# Designing a minibinder against MinC

The target is the septum site-determining protein MinC from Pseudomonadota.

Target sequence: HSGIICNRAPVRSGQVIFAERGDLTVIGSVSSGAELIASGNIHVYGTLRGRAIAGAHGDESARIFCLRQEAELLAIAGVYRTSESIGDTLRGQSLQVFLKDNGLHLEALA

Starting binder sequence: MEEYSKEEMLEIAKNGYIERARRKGATDEELEELYELAEKVIEEAKKEGLSAASAILALQQAFNRVYRKAMEKRQ

Computed backbone of the complex, before any changes:
């Protein structure tokens, strides 16, 4: 049974939200310094700052979705990229994040 | 009323990875190696004061390195 978290307020710095057995959905923005961790997919209907880790048990098929990408770190099943590696080109865009060719790829949804 | 502690989150992530390895056909010996590796990584993460995300990422990276070595040996 997937876990769904419906936030009507931002996920704040210092908070860790952990979806042990499934997907994590956040309806809202995620602050710098906040951490999202899910065994399955992560869906952020808002601005994703902070850190997001999907596929936390090693599921390489997990994806991260957000409306605006401003993350410090994105990871899927132990493969990660930081804001420095992602660069500015995709900042602020609606994205999906997934593993391909042993790397973390970000692709615009629009 | 209690959320997961950092230690609980690491334990859950460790067990999930090991169970996934079992489903993929890891031997009992391989599972024991993964378990021992996980304990060392968790202890190091505690000593360094890593955040929950950083500690879980470190655990995942350690496990991935073991799997990479195993895949190379099957050549």
């Amino acid at each position: 049974h997937s876990g769904i978290i419906c936030n009507r307020a931002p996920v704040r710095s210092g908070q860790v939200i952990f979806a042990e057995r499934g997907d994590l959905t956040v309806i809202g923005s995620v602050s710098s310094g906040a951490e999202l961790i899910a065994s399955g997919n992560i869906h952020v209907y808002g601005t994703l700052r902070g850190r997001a880790i999907a596929g936390a048990h090693g599921d390489e098929s997990a994806r991260i979705f957000c409306l605006r990408q401003e993350a410090e770190l994105l990871a899927i099943a132990g493969v990660y990229r930081t804001s420095e590696s992602i660069g500015d080109t995709l900042r602020g865009q609606s994205l999906q994040v997934f593993l391909k060719d042993n790397g973390l790829h970000l692709e615009a949804l629009a | 009323m209690e959320e997961y502690s950092k230690e609980e989150m690491l334990e859950i992530a460790k067990n999930g990875y090991i169970e996934r390895a079992r489903r993929k056909g890891a031997t009992d010996e391989e599972l024991e190696e993964l378990y021992e590796l996980a304990e060392k990584v968790i202890e190091e993460a505690k000593k360094e004061g890593l955040s929950a995300a950083s500690a879980i990422l470190a655990l995942q990276q350690a496990f991935n390195r073991v799997y990479r070595k195993a895949m190379e040996k099957r050549q």

All structures and changes in binding described here are computational predictions, not experimental observations.

1. What happens when the edit R20→H puts a shorter side chain in the binder's first helix? Result: the design scores level with the starting binder, which remains the baseline, the best design so far. R20 lies against target G58 and D59 and hydrogen-bonds to the G58 backbone, whereas histidine only rests against G58. The arginine's extra reach and charge appear to add little here.

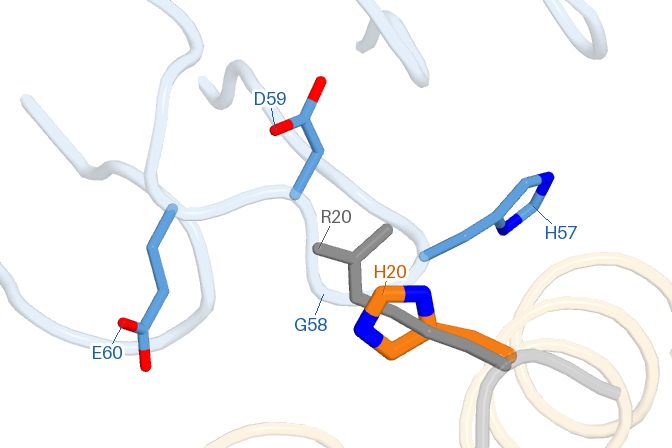
The edit R20→H near target H57, G58 and D59, with the old side chain in gray, the new one in orange and target residues in blue. Here and below, any dashes link polar atoms that lie close in one sampled model; a bond that most other predictions lack is treated as absent in the text.

2. How does the binder fare with A52→P and Q60→A, both in its third helix? Result: it scores above the baseline, and both edits carry forward. Proline sits against target V16 as alanine did. Q60 had hydrogen-bonded to the backbone of target G55, A56 and G78, while A60 only grazes A77 and G78. Meanwhile, binder Y17 gains a hydrogen bond to the target's G58 backbone. Proline may steady the start of the helix, or glutamine's bonds may not repay the cost of burying a polar group, but the two effects cannot be separated.

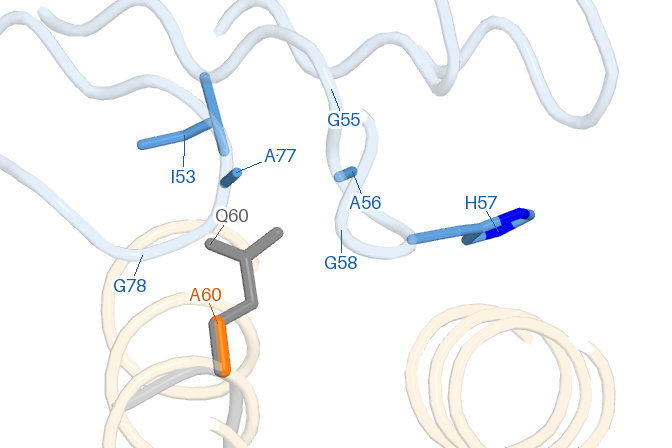
The edit Q60→A beside target G55, A56, A77 and G78.

3. Does it matter if Q61→M makes a third-helix side chain nonpolar? Result: the design scores about the same, so the baseline stands. Methionine keeps glutamine's contact with target Y80 and adds G78, while binder L57 picks up target L73. The added packing brings no evident benefit.

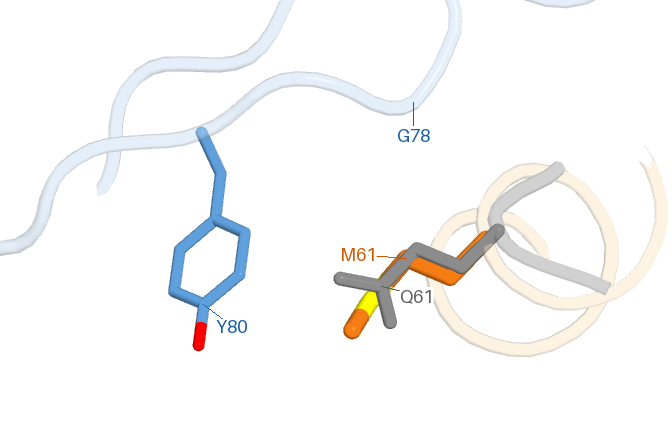
The edit Q61→M beside target G78 and Y80.

4. What comes of combining Y4→D in the opening loop, A13→L in the first helix and P52→N in the third? Result: this design scores below the baseline and is set aside. Aspartate loses tyrosine's hold on target F18 and E20. Leucine reaches target F18 and A56, where alanine only brushed H57, and asparagine trades packing against target V16 for a hydrogen bond to E35. Binder M9 also shifts from target V16 to I37, and target E35 loses its bond to binder S51 and its packing with binder A53. Uncovering V16 or placing an acid near E20 could be costly, though no edit is tested alone.

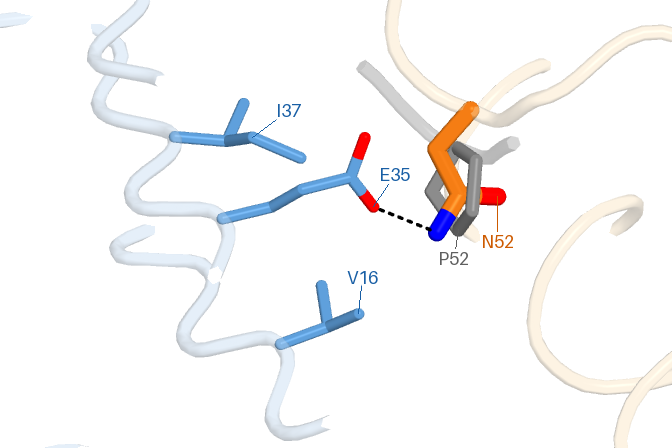
The edit P52→N near target V16, E35 and I37.

5. What does L57→W, a larger hydrophobic residue in the third helix, do? Result: the design scores far below the baseline, and leucine stays. L57 fits against target G78 and Y80, but with tryptophan the binder cannot be placed reliably on the target. There are no new contacts to interpret, although a reasonable inference is that the double ring is too bulky for this site.

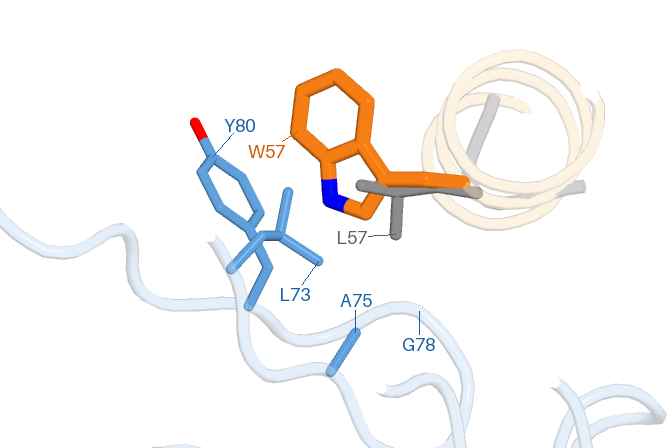
The edit L57→W with target L73, A75, G78 and Y80.

6. How do M9→I in the first helix and Q61→D in the third compare with the baseline? Result: the pair scores below it and is dropped. Methionine spans target V16 and F18, while isoleucine reaches only F18. Aspartate gives up the contact with target Y80, and binder N64 loses its hydrogen bond to the target's A77 backbone. New contacts from binder Y17 to target A56 and from binder L57 to target I53 apparently fail to compensate. Either edit could be responsible.

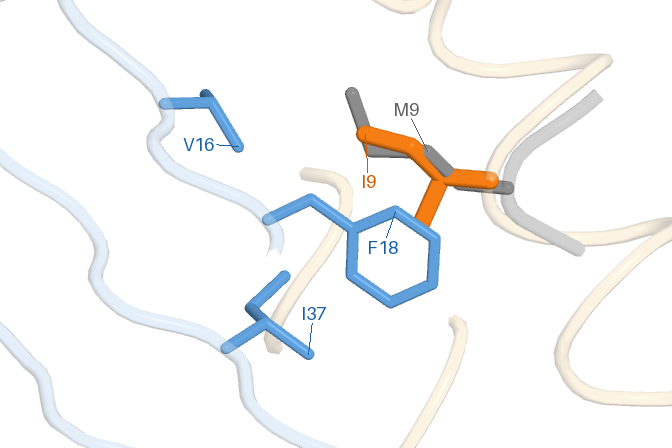
The edit M9→I near target V16, F18 and I37.

7. What is the effect of A13→V, which adds two methyl groups in the first helix? Result: the design scores above the baseline and replaces it. Alanine scarcely reached target H57, whereas valine settles against both H57 and F18. Binder R20 also moves its hydrogen bond from the backbone of target G58 to that of H57. This lone edit earns the credit, probably by filling a small gap. Leucine also reached F18 in design 4, but its own effect was obscured by the accompanying edits.

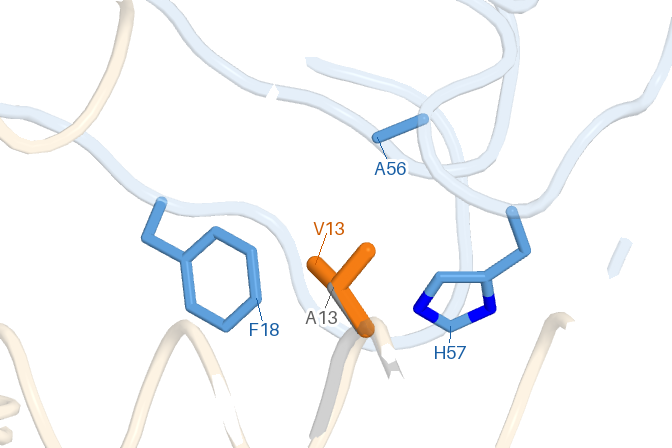
The edit A13→V beside target F18, A56 and H57.

8. What if Y4→F removes a hydroxyl in the opening loop while A60→V enlarges a third-helix side chain? Result: the design scores on a par with the baseline, and neither edit is kept. Phenylalanine cannot make tyrosine's hydrogen bond to target E20, but still lies against F18 and E20. Valine makes fuller contact with target G78, while binder Y17 and R20 lose their bonds to the target backbone. Unless opposing effects cancel, the ring at binder position 4 seems more important than its hydroxyl.

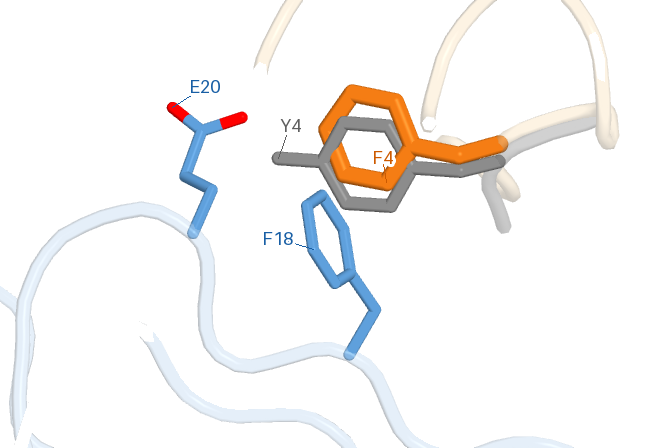
The edit Y4→F beside target F18 and E20.

9. Where do Y4→N in the opening loop, R20→N in the first helix and L57→W in the third leave the binder? Result: it scores far below the baseline, and all three edits are discarded. The original residues touched target F18 and E20, G58 and D59, and G78 and Y80, respectively, but the variant has no trustworthy bound arrangement. Tryptophan alone had the same effect in design 5, so this says little about either asparagine.

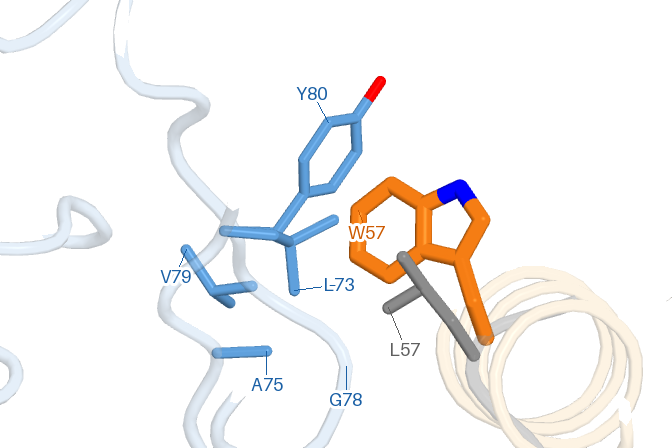
The edit L57→W, overlaid on the earlier design's pose, near target L73, G78 and Y80.

10. What follows from E2→P in the opening loop, L34→M in the second helix and S54→I in the third? Result: scoring above the baseline, this design takes its place. Binder positions 2 and 34 make no lasting contact with the target before or after. Serine only skimmed target E35, while isoleucine leans on target R51, whose side chain has a nonpolar stretch beneath its charged tip. Binder A53 also gains contact with target I37. S54→I offers the most direct explanation, but the other edits could contribute through the binder's fold.

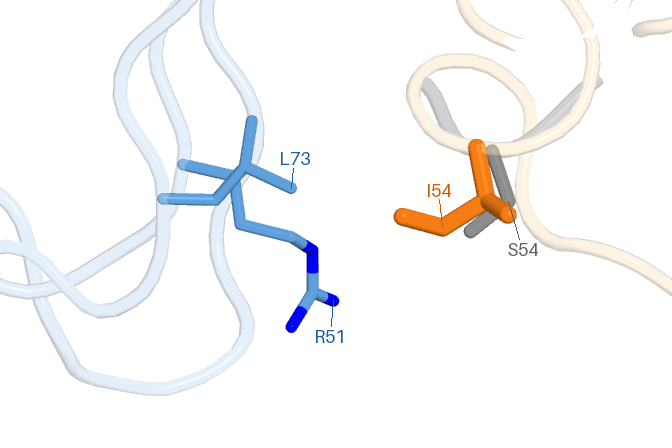
The edit S54→I near target R51 and L73.

11. How does the binder respond to V13→T and Y17→F in the first helix, together with P52→A in the third? Result: it scores about even with the baseline, which is retained. Threonine touches target H57 in place of valine's F18. Phenylalanine stays against target H57 and G58 but lacks tyrosine's bond to the G58 backbone. Alanine still covers target V16, and its backbone NH, which proline lacks, allows a hydrogen bond to target E35. Small gains and losses may be balancing out.

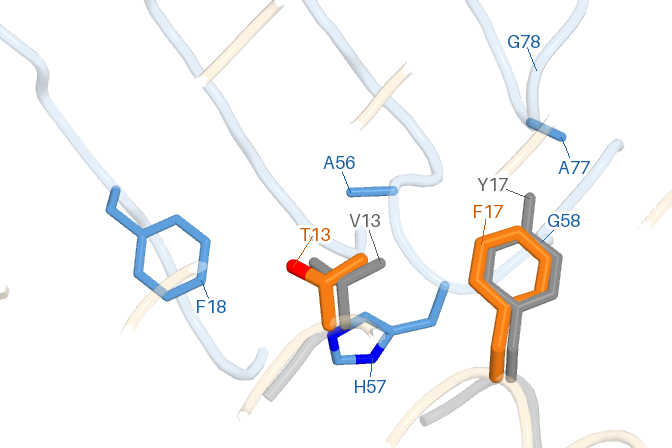
The edits Y17→F and V13→T near target F18, H57 and G58.

12. What about R20→K in the first helix, with I56→V and Y67→I in the third? Result: the design scores neither above nor below the baseline, so nothing carries forward. Lysine lets go of target D59 but stays on G58 and hydrogen-bonds to its backbone. Valine meets target I37 just as isoleucine did, and binder position 67 has no stable contact in either form. The two conservative swaps seem to preserve what their sites need.

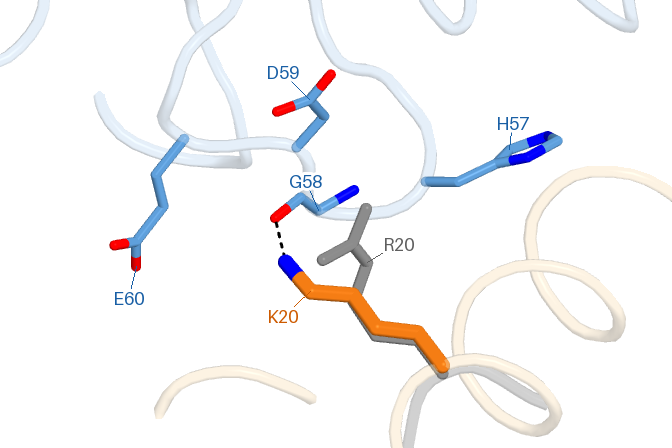
The edit R20→K beside target H57, G58 and D59.

13. What happens with M9→Y in the first helix plus A53→E and Q61→T in the third? Result: the combination scores far below the baseline and is not kept. No dependable complex is predicted. In the baseline, M9 covers target V16 and F18, Q61 meets target Y80, and A53 nestles among target E35, I37 and I53, with a backbone hydrogen bond to E35. A glutamate there could both crowd the site and repel E35, though the bulky tyrosine or the threonine may share the blame.

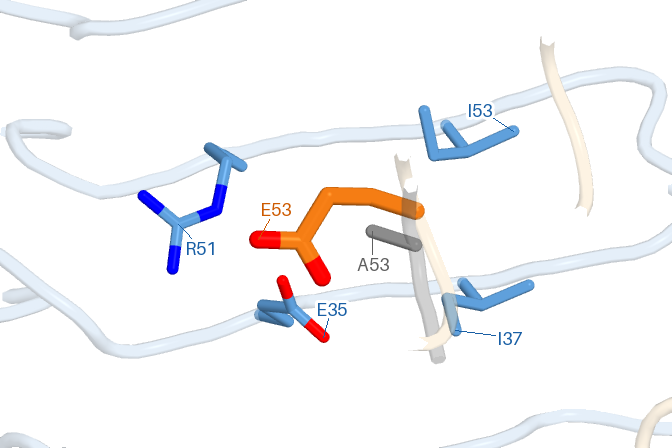
The edit A53→E, overlaid on the earlier design's pose, among target E35, I37, R51 and I53.

14. Do two first-helix edits, M9→I and I12→R, change the picture? Result: the design scores level with the baseline, which stays in place. Arginine keeps isoleucine's packing against target F18 and E20 and adds a salt bridge to E20. Binder I9 again misses target V16, and binder A53 loses target I37. A useful charge pair may be offsetting poorer packing, or both edits may matter little.

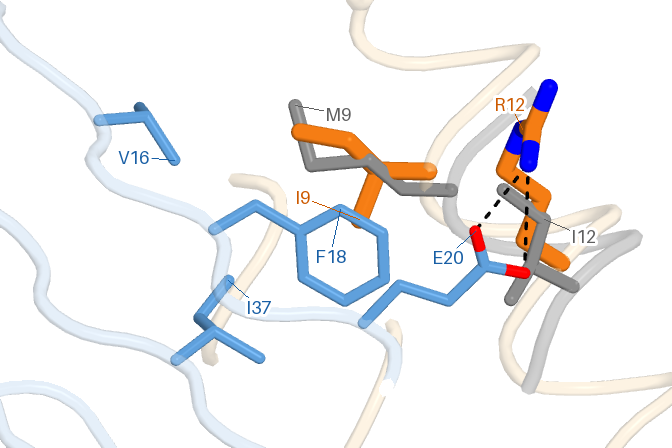
The edits I12→R and M9→I near target V16, F18 and E20.

15. How does I12→R fare alongside Y17→S, also in the first helix, and Y67→I in the third? Result: this design scores above the baseline, and all three edits are adopted. R12 again pairs with target E20, while binder Y4 loses its hydrogen bond to that residue. Serine retains tyrosine's contact with target H57 but not G58, and I67 still makes no steady contact. Binder R20 gains target H57, and binder Q61 gains target G78. The salt bridge may pay off now that M9 is retained, but its share is not isolated.

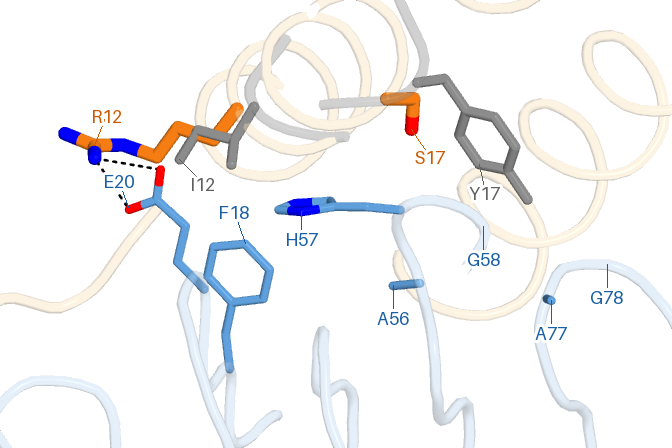
The edits I12→R and Y17→S with target F18, E20, H57 and G58.

16. What does shortening a polar third-helix side chain with Q61→S do? Result: the design scores much like the baseline, so glutamine remains. Serine leaves target Y80 but stays against G78 and hydrogen-bonds to its backbone. Binder N64 gains a hydrogen bond to target E60, and binder R68 forms a salt bridge with E60 and a hydrogen bond to target N102. These additions may be worth little because water competes for polar groups.

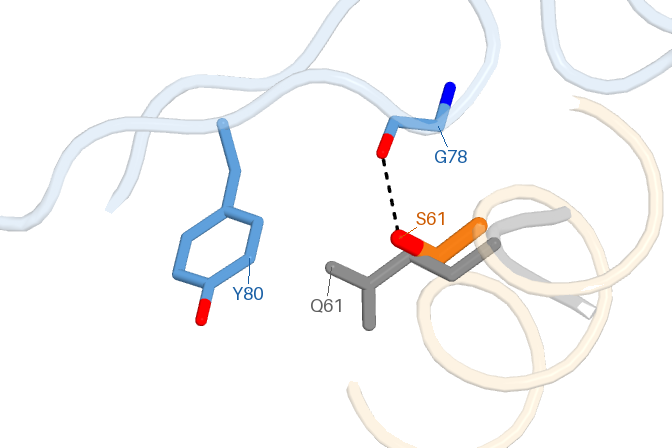
The edit Q61→S beside target G78 and Y80.

17. How does L57→Y, which puts a single aromatic ring in the third helix, turn out? Result: it scores below the baseline, and leucine is kept. Leucine touches target L73, G78 and Y80, while tyrosine holds only Y80. Binder Q61 also loses Y80, although binder N64 gains a hydrogen bond to target E60. Together with the tryptophan designs, this suggests that the site suits a compact aliphatic side chain better than a large ring.

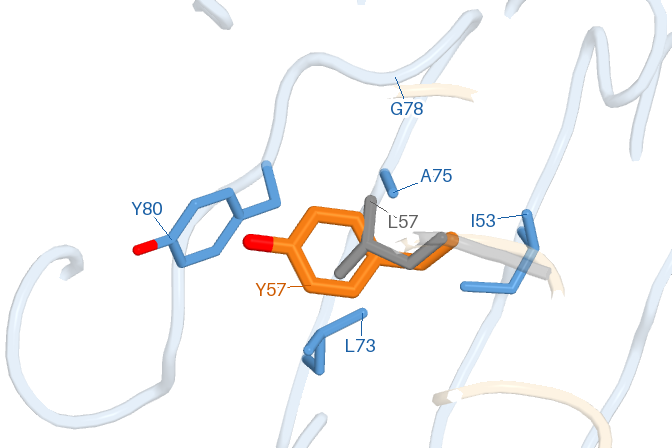
The edit L57→Y near target L73, G78 and Y80.

The best overall is design 15, which scores far above the starting binder and has a confidently predicted interface. It carries E2→P, I12→R, A13→V, Y17→S, L34→M, A52→P, S54→I, Q60→A and Y67→I.

Final binder sequence: MPEYSKEEMLERVKNGSIERARRKGATDEELEEMYELAEKVIEEAKKEGLSPAIAILALAQAFNRVIRKAMEKRQ

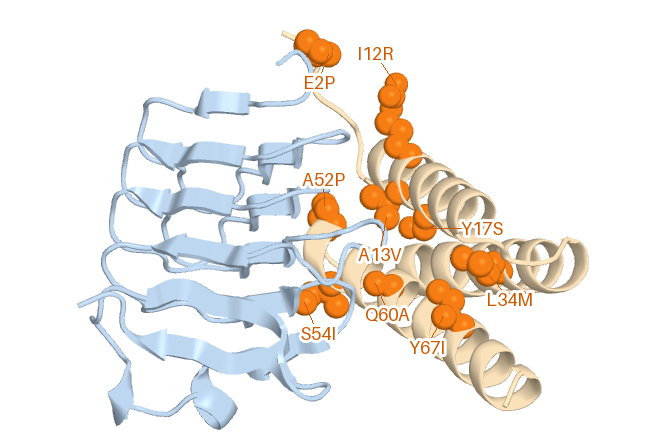
The whole final complex, with the target in pale blue, the binder in pale orange and side chains that differ from the start as orange spheres.

Against MinC, the predictions favor well-fitted nonpolar side chains over the target's strands. Around target V16 and F18, that means an aromatic ring at binder position 4, methionine at 9, valine at 13 and proline or alanine at 52. Valine at 13 is the only gain shown by a single edit. Along the binder's third helix, they favor a small alanine at 53, isoleucine or valine at 56 against target I37, and leucine at 57 against target L73, G78 and Y80. Isoleucine at 54, facing target R51, is supported only in combination with other edits.

Polar contacts complete the modelled interface. Binder R12 pairs with target E20, binder S51 and the A53 backbone bond to target E35, and binder R20 and N64 bond to the backbone of the target's loops. Binder positions 17, 20, 60 and 61 each accept more than one side chain, and extra hydrogen bonds do not reliably raise predicted affinity.

The clearest thing to avoid is tryptophan or tyrosine at binder position 57. With less certainty, because those edits came in groups, the predictions also disfavor acidic residues at binder positions 4, 53 and 61, and changes that leave target V16 uncovered.